# Mutating a minibinder against a nucleotidyltransferase domain-containing protein

Target sequence: MQASGFAEWPDYRIDVRRIRNLVRVSHDDRHLAETTASLLVAEQDHGIVFYIPVADVRFDLLTLDEQLTSRCPFKGRARYWRPHDSAEPIAWEYTDPYPEVALIRDHIGFYQDRVRLEVGVATPAVSGVRQRAEAGSTPRAAE

Starting binder sequence: RTMDERFKELVFAFVEALDRNDFAAAKRATEEMKALVQEFDRAAGLEPYKGKNFDFKLKGERQ

Predicted structure:
């Protein structure tokens, strides 16, 4: 596997945290995803993106774009999803993320300027474990 | 304080605000993160960061 960009830029910051807030994604007035277990991914050069667990995404409304892939030097190789009747991708997936950001595996990022993403109230912590405490523990890339 | 330390502090503030449903504080943290990234972009001669879109305060009340 090609070395990650963290070897060359150890100061690049990606912060990955699980949050308990309701996150809902819609496109053209159809709900594409809803979760209380999203990952908040914050990159110093790219801002805040909410990644949605694959289990919470309506893939029956999406088509994998077989011809579009890319590589992020910090997050790995991505594939892309589009609405069935549009050529414009609205989501991406890192199927083999680098160890520094392994948590994003099995999560879907959405282009937040192409979908409506809404953040609501936090659900109560499960079994007394607060996700904020776990969210303070990030991949080594944030250090 | 370095830029990455400031950014990490703002991310913590954002996550803390979301955890307690303080959407006003969460919004302020995102505006400060945007300003911080723009500060770095201008110092490096880059196009200013434009921010990311999402809405707060919705409880998912649309069906």
């Amino acid at each position: 596997m090609q070395a990650s960009g963290f070897a060359e830029w150890p100061d690049y910051r990606i912060d990955v945290r699980r949050i308990r807030n309701l996150v809902r994604v819609s496109h053209d007035d159809r709900h594409l995803a809803e979760t209380t277990a999203s990952l908040l991914v914050a990159e110093q050069d790219h801002g805040i993106v909410f990644y949605i667990p694959v289990a919470d995404v309506r893939f029956d409304l999406l088509t994998l774009d077989e011809q579009l892939t890319s590589r992020c030097p910090f997050k790995g190789r991505a594939r892309y999803w589009r609405p069935h009747d549009s050529a414009e991708p609205i989501a991406w997936e890192y199927t083999d993320p680098y160890p520094e950001v392994a948590l994003i595996r099995d999560h879907i990022g959405f282009y937040q300027d192409r979908v409506r993403l809404e953040v609501g109230v936090a659900t109560p912590a499960v079994s007394g474990v607060r996700q904020r405490a776990e969210a303070g523990s990030t991949p080594r890339a944030a250090e | 304080r370095t830029m990455d330390e400031r950014f990490k502090e703002l991310v913590f503030a954002f996550v803390e605000a979301l955890d307690r449903n303080d959407f006003a504080a969460a919004k302020r943290a995102t505006e400060e993160m945007k300003a911080l990234v723009q500060e770095f972009d201008r110092a490096a001669g880059l196009e200013p960061y434009k921010g990311k879109n999402f809405d707060f305060k919705l409880k998912g009340e649309r069906q």

All structures and binding effects described here were computed rather than measured.

## E61Q

Carrying E61Q, the binder formed a predicted interaction that matched that of the starting design. Neither side chain at this loop position held a steady target contact, and the start remained the working design.

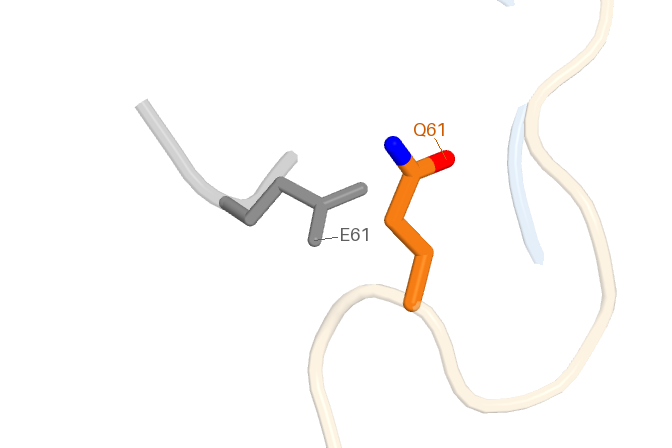
E61Q, with the old binder overlaid on the new pose: old side chain gray, new one orange, and no target residue (blue in other close-ups) near enough to draw. Each close-up shows one of several predicted models, with close polar atoms joined by dashes; the text follows the consensus of the predictions, so the two can differ.

## F7K

F7K could be called neutral for predicted binding and was not kept. In the binder's first helix, Phe7 had rested against target Ala42, Glu43 and Gln44. Lysine instead hydrogen-bonded to the backbone of target Glu43 and His46, perhaps offsetting the lost packing.

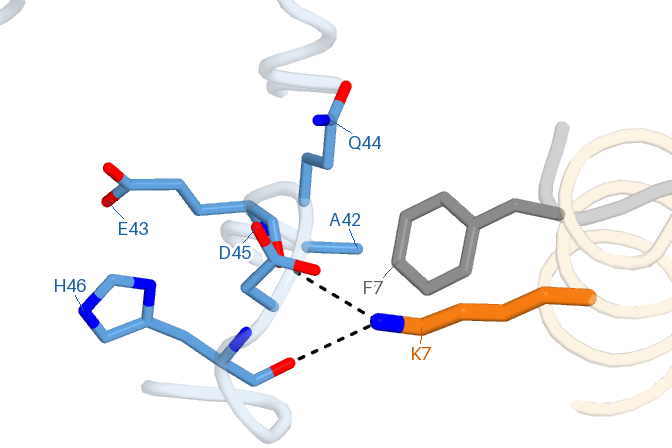
F7K beside target Ala42, Glu43, Gln44 and His46.

## R62E

The R62E mutant was predicted to bind about as well as the working design and was set aside. Binder Arg62, in a loop, had only grazed target Arg24, and glutamate found no steady partner.

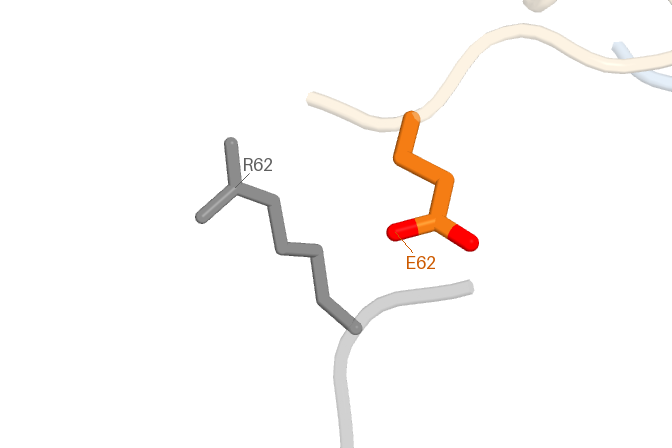
R62E, with the old binder overlaid on the new pose and no target residue in range.

## L58F

With L58F, the modelled interaction was far stronger, and this mutant became the working design. The loop residue itself made little contact: leucine had brushed target Gly120 and Val121, and phenylalanine brushed Glu118 and Val119.

The pose shifted, however. Binder Leu18 now met target Val119, binder Lys52 met target Asp113, and binder Asn53 hydrogen-bonded to the target's His46 backbone. Binder Phe54 left target Phe50 and Leu117, and binder Asp55 lost its salt bridge to target Arg116. The gain may have come from this overall rearrangement.

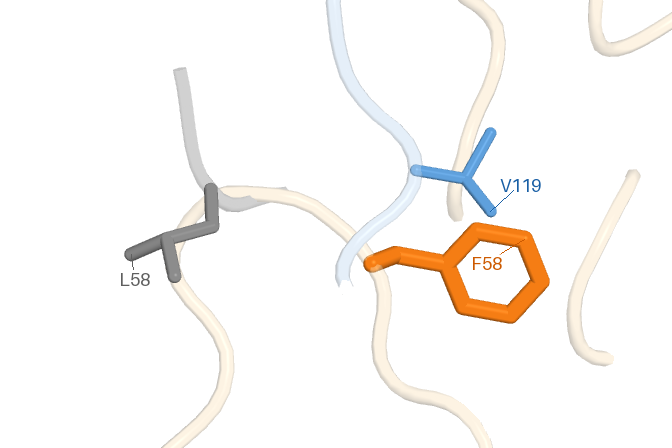
L58F near target Val119, with the old binder overlaid on the new pose.

## L18R

L18R counted as a large loss for predicted binding and was rejected. Leu18, in the binder's first helix, had packed against target Asn21 and Val119, with a backbone hydrogen bond to Asn21. The mutant could not be placed reliably on the target, possibly because a long, charged side chain did not suit this partly nonpolar site.

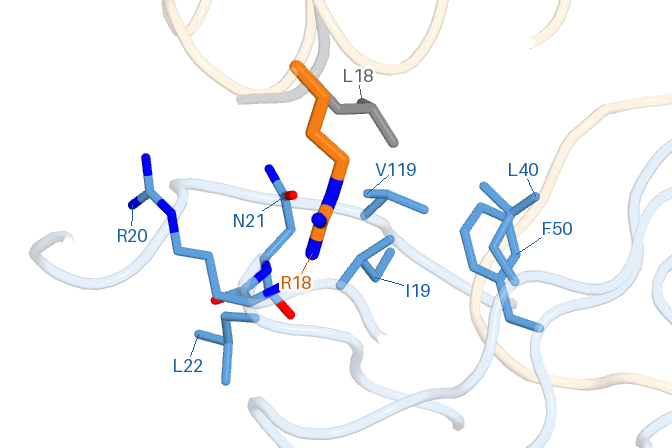
L18R overlaid on the earlier pose, among target Asn21, Leu40, Phe50 and Val119.

## D4Q+K8I+F12D+D41R

The D4Q+K8I+F12D+D41R mutant was predicted to bind better and became the working design. In the binder's first helix, Gln4 packed against target Arg13 and Gln44, which aspartate had only skimmed, and made a backbone hydrogen bond to Gln44. Binder Ile8 lay against target Asp15, replacing a lysine whose positive charge had sat close to target Arg13.

Two positions without steady contacts also joined in: binder Asp12 formed a salt bridge with target Arg17, and Arg41, in the binder's second helix, hydrogen-bonded to the target's Asp45 backbone. Better charge matching plausibly helped, but no single mutation could be credited.

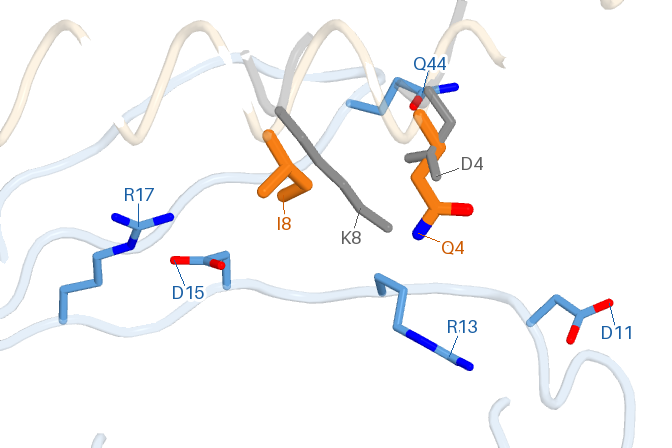
D4Q and K8I with target Arg13, Asp15, Arg17 and Gln44.

## F7L+Y49N+F56V+G60Y

Carrying F7L+Y49N+F56V+G60Y, the binder formed a far weaker predicted interaction, and the set was dropped. Of its position's target contacts, binder Leu7 kept only Glu43, while binder Asn49 lost hold of target His46. In the binder's loop, Val56 retained target Phe50 and Leu117 but gave up Ile48, Gln112 and Val119. Binder Tyr60 gained packing on target Gly120 and Val121, apparently too little to offset three lost aromatic rings.

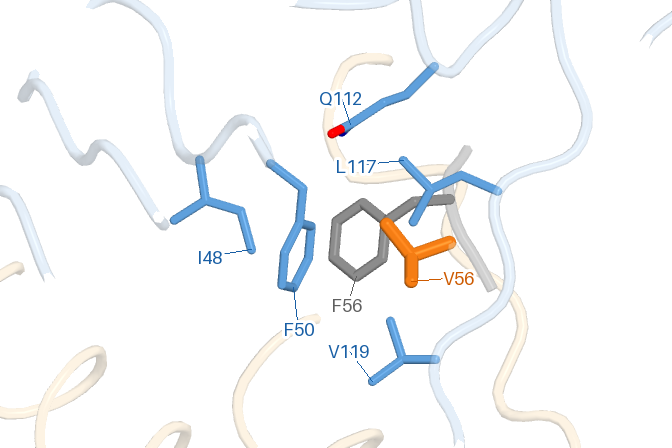
F56V with target Ile48, Phe50, Gln112, Leu117 and Val119.

## F40I

F40I was neutral for predicted binding and was not kept. In the binder's second helix, isoleucine preserved the contact with target Gln44 but not Asp45, suggesting that the ring was dispensable.

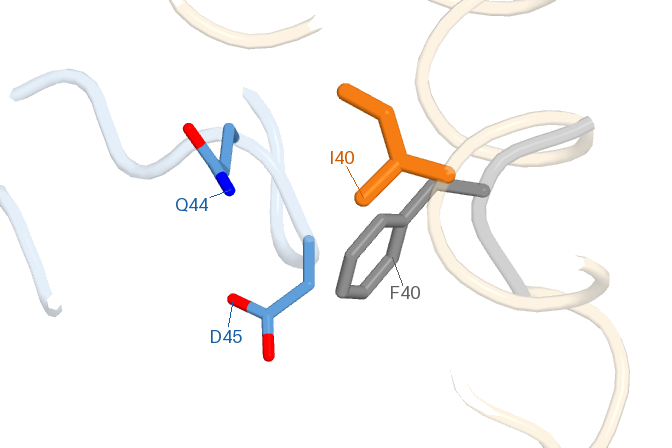
F40I beside target Gln44 and Asp45.

## D19Q

The D19Q mutant was expected to bind about equally well, so the working design stood. Asp19, in the binder's first helix, had made a salt bridge and a backbone hydrogen bond with target Arg20; glutamine merely brushed target Asn21, Ala122 and Gln131. The contacts did not explain this tolerance.

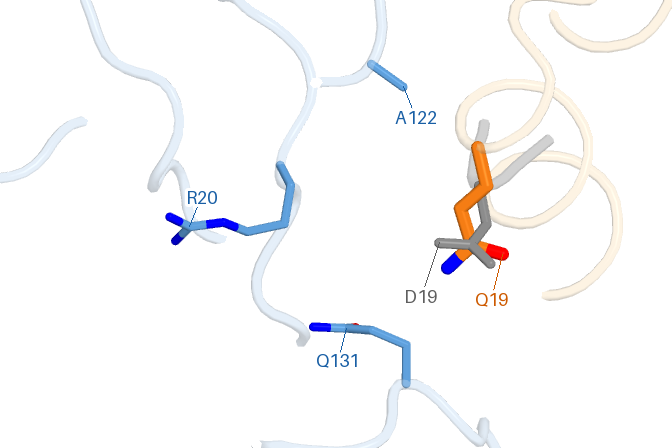
D19Q with target Arg20, Ala122 and Gln131.

## M3F

With M3F, the computed interaction matched that of the working design, which was retained. Both side chains at this first-helix position only grazed target Gln44.

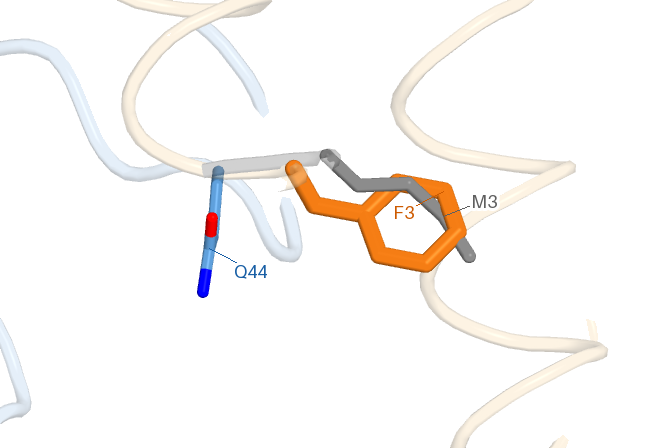
M3F near target Gln44.

## F14I

F14I counted as a gain for predicted binding and entered the working design. Phe14, in the binder's first helix, had packed against target Leu40, Ile48 and Phe50, whereas isoleucine only skimmed the first two. Nearby, binder Phe7, Val11 and Val15 gained contacts with target Arg13, Asp15 and Arg17, respectively, although a few other contacts were lost. The smaller side chain may have let the helix settle more favorably.

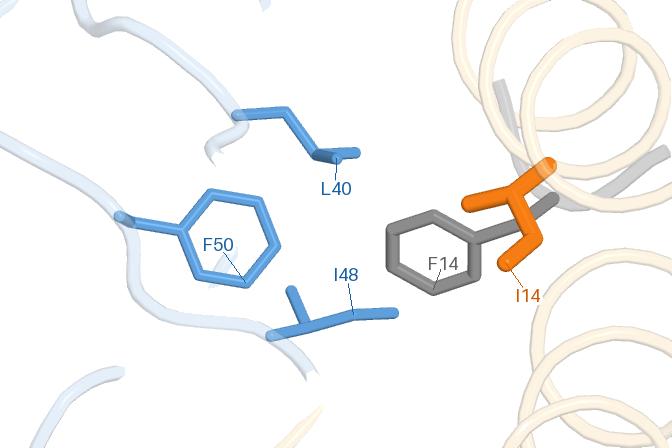
F14I with target Leu40, Ile48 and Phe50.

## L18V

The L18V mutant was predicted to bind about the same and was not adopted. Valine kept the backbone hydrogen bond to target Asn21 and packed there instead of on target Val119. Given the arginine result, this site seemed to prefer modest nonpolar side chains.

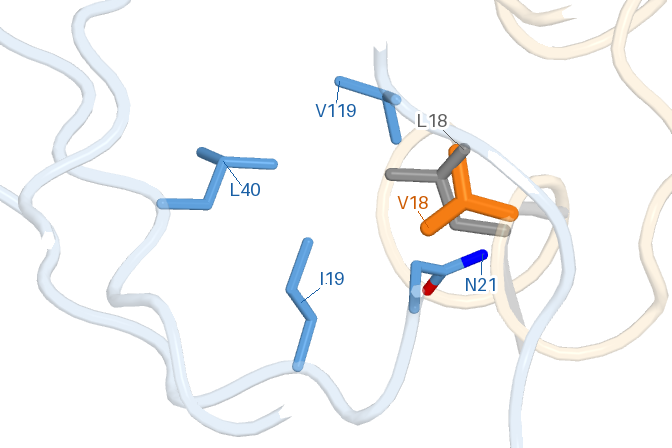
L18V among target Ile19, Asn21, Leu40 and Val119.

## F56V

Carrying F56V alone, the binder formed a weaker predicted interaction, so phenylalanine stayed. Its ring had spanned target Ile48, Phe50, Gln112 and Leu117, while valine reached only Phe50 and Leu117. Valine was probably too small to cover this largely hydrophobic patch.

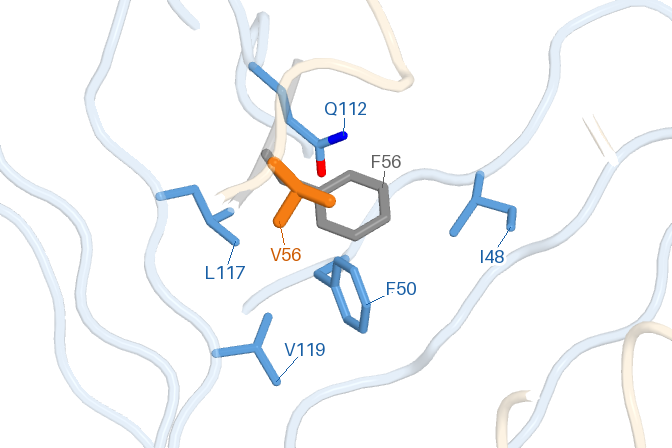
F56V against target Ile48, Phe50, Gln112 and Leu117.

## D19Y+F40S+Y49L+K52F

D19Y+F40S+Y49L+K52F amounted to a loss for predicted binding and was rejected. Binder Tyr19 lacked aspartate's bonds to target Arg20, and binder Ser40 traded packing on target Gln44 for a hydrogen bond to Asp45. In the loop, binder Leu49 still touched target His46 but lost the hydrogen bond to its backbone, while binder Phe52 contacted target Tyr111 as well as Asp113. The cost could not be assigned to one mutation.

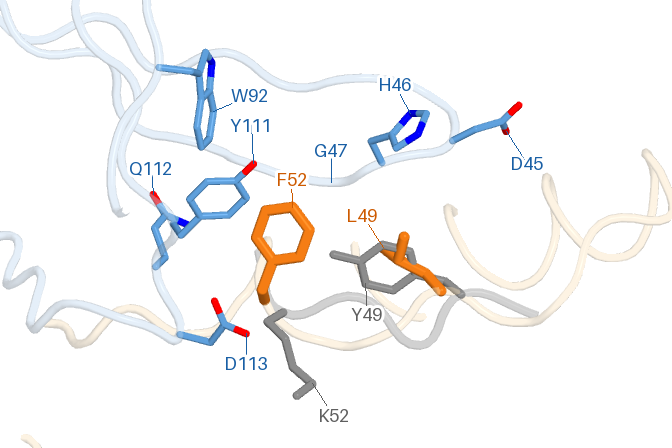
K52F and Y49L with target His46, Tyr111 and Asp113.

## F23Y

The F23Y mutant was modelled as binding about equally well and was set aside. In the binder's second helix, phenylalanine had rested on target Gly120 and Val121. Tyrosine stayed against Gly120 and hydrogen-bonded to the backbone of both, perhaps only repaying the cost of removing water from its hydroxyl.

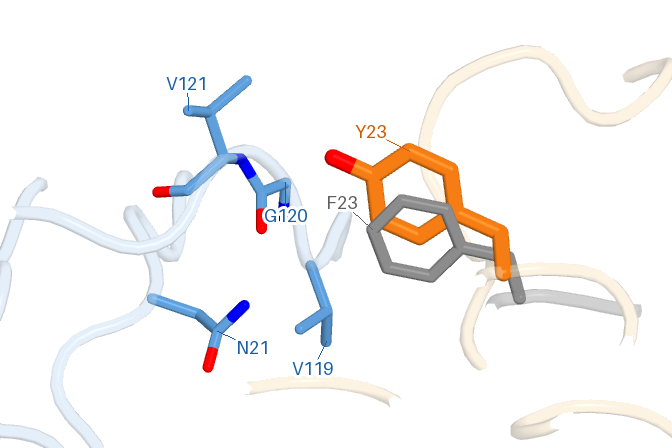
F23Y beside target Gly120 and Val121.

## G60H

With G60H, the predicted interaction matched that of the working design, so glycine stayed. Either residue at this loop position made only glancing contact with target Glu118.

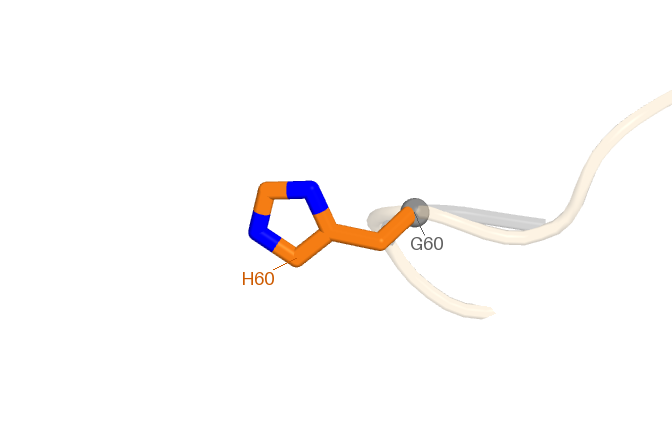
G60H, with no target residue close enough to draw.

## D55H

D55H could be called neutral for computed binding and was not kept. Both side chains at this loop position lay against target Asp113, and removing the binder's negative charge brought no evident benefit.

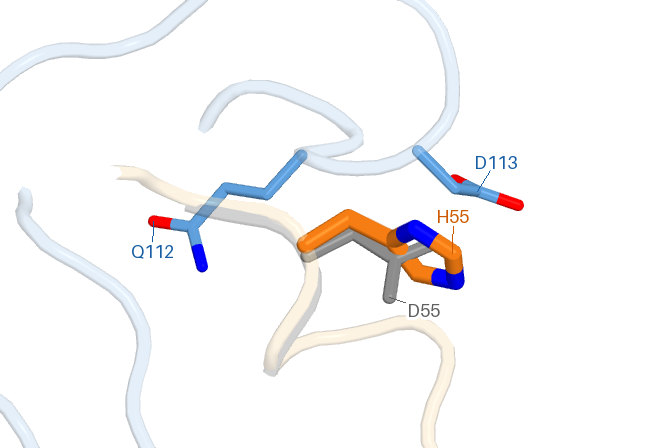
D55H beside target Gln112 and Asp113.

## F56L

The F56L mutant was predicted to bind worse and was discarded. Of the ring's target contacts, leucine kept only Phe50, and neighboring binder Lys57 lost its backbone hydrogen bond with target Leu117. As with valine, hydrophobicity alone seemed unable to replace a broad aromatic ring.

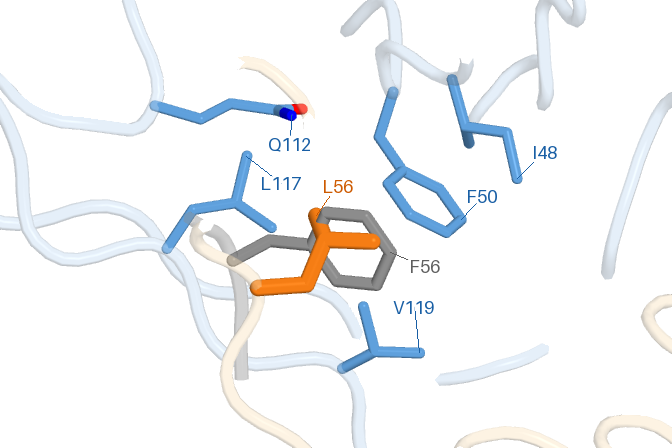
F56L against target Ile48, Phe50, Gln112 and Leu117.

## D12E+I14Y+N53M+K57A

Carrying D12E+I14Y+N53M+K57A, the binder formed a far weaker predicted interaction, and the working design stood. Binder Glu12 preserved the salt bridge to target Arg17, and binder Ala57 preserved backbone pairing with target Leu117 and Val119. Binder Tyr14 put a ring back against target Leu40 and Ile48, and binder Met53 lost asparagine's hydrogen bond to the target's His46 backbone. Either of these last two changes may have hurt, but neither was tested alone.

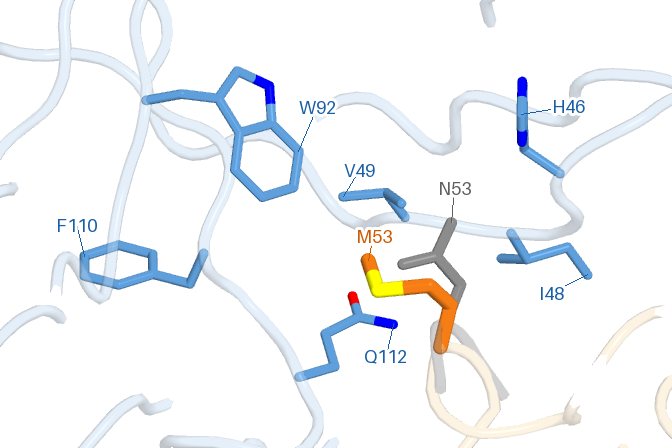
N53M with target His46, Val49 and Gln112.

## L58F+D4Q+K8I+F12D+D41R+F14I

The best design combined these retained mutations. It had a confidently modelled interface and was predicted to bind far better than the start.

Final binder sequence: RTMQERFIELVDAIVEALDRNDFAAAKRATEEMKALVQEFRRAAGLEPYKGKNFDFKFKGERQ

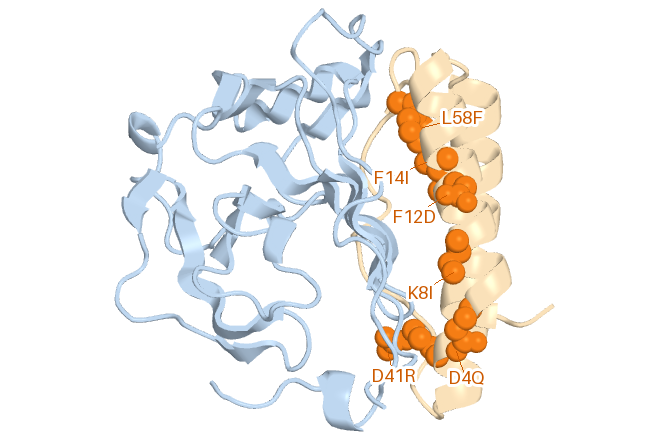
The final complex, with the target pale blue, the binder pale orange and side chains that differ from the start as orange spheres.

In the binder's loop, the predictions favored Phe56 over smaller aliphatic residues for covering target Ile48, Phe50, Gln112 and Leu117. They also favored phenylalanine over leucine at binder position 58, flanked by backbone pairing with target Leu117 and Val119. Binder Tyr49 and Asn53 hydrogen-bonded to the target's His46 backbone and seemed worth keeping, although they were changed only in combinations.

Along the binder's helices, the predictions favored moderate nonpolar side chains: isoleucine at 14, and leucine or valine at 18. As a group, they favored binder Gln4 and Ile8 near target Arg13, binder Asp12 opposite target Arg17, and binder Arg41 at target Asp45. Single changes at binder positions 3, 60, 61 and 62, with little or no target contact, offered no predicted gain. The predictions argued against arginine at binder position 18, a smaller side chain at 56 and, less certainly, an aromatic ring at 14.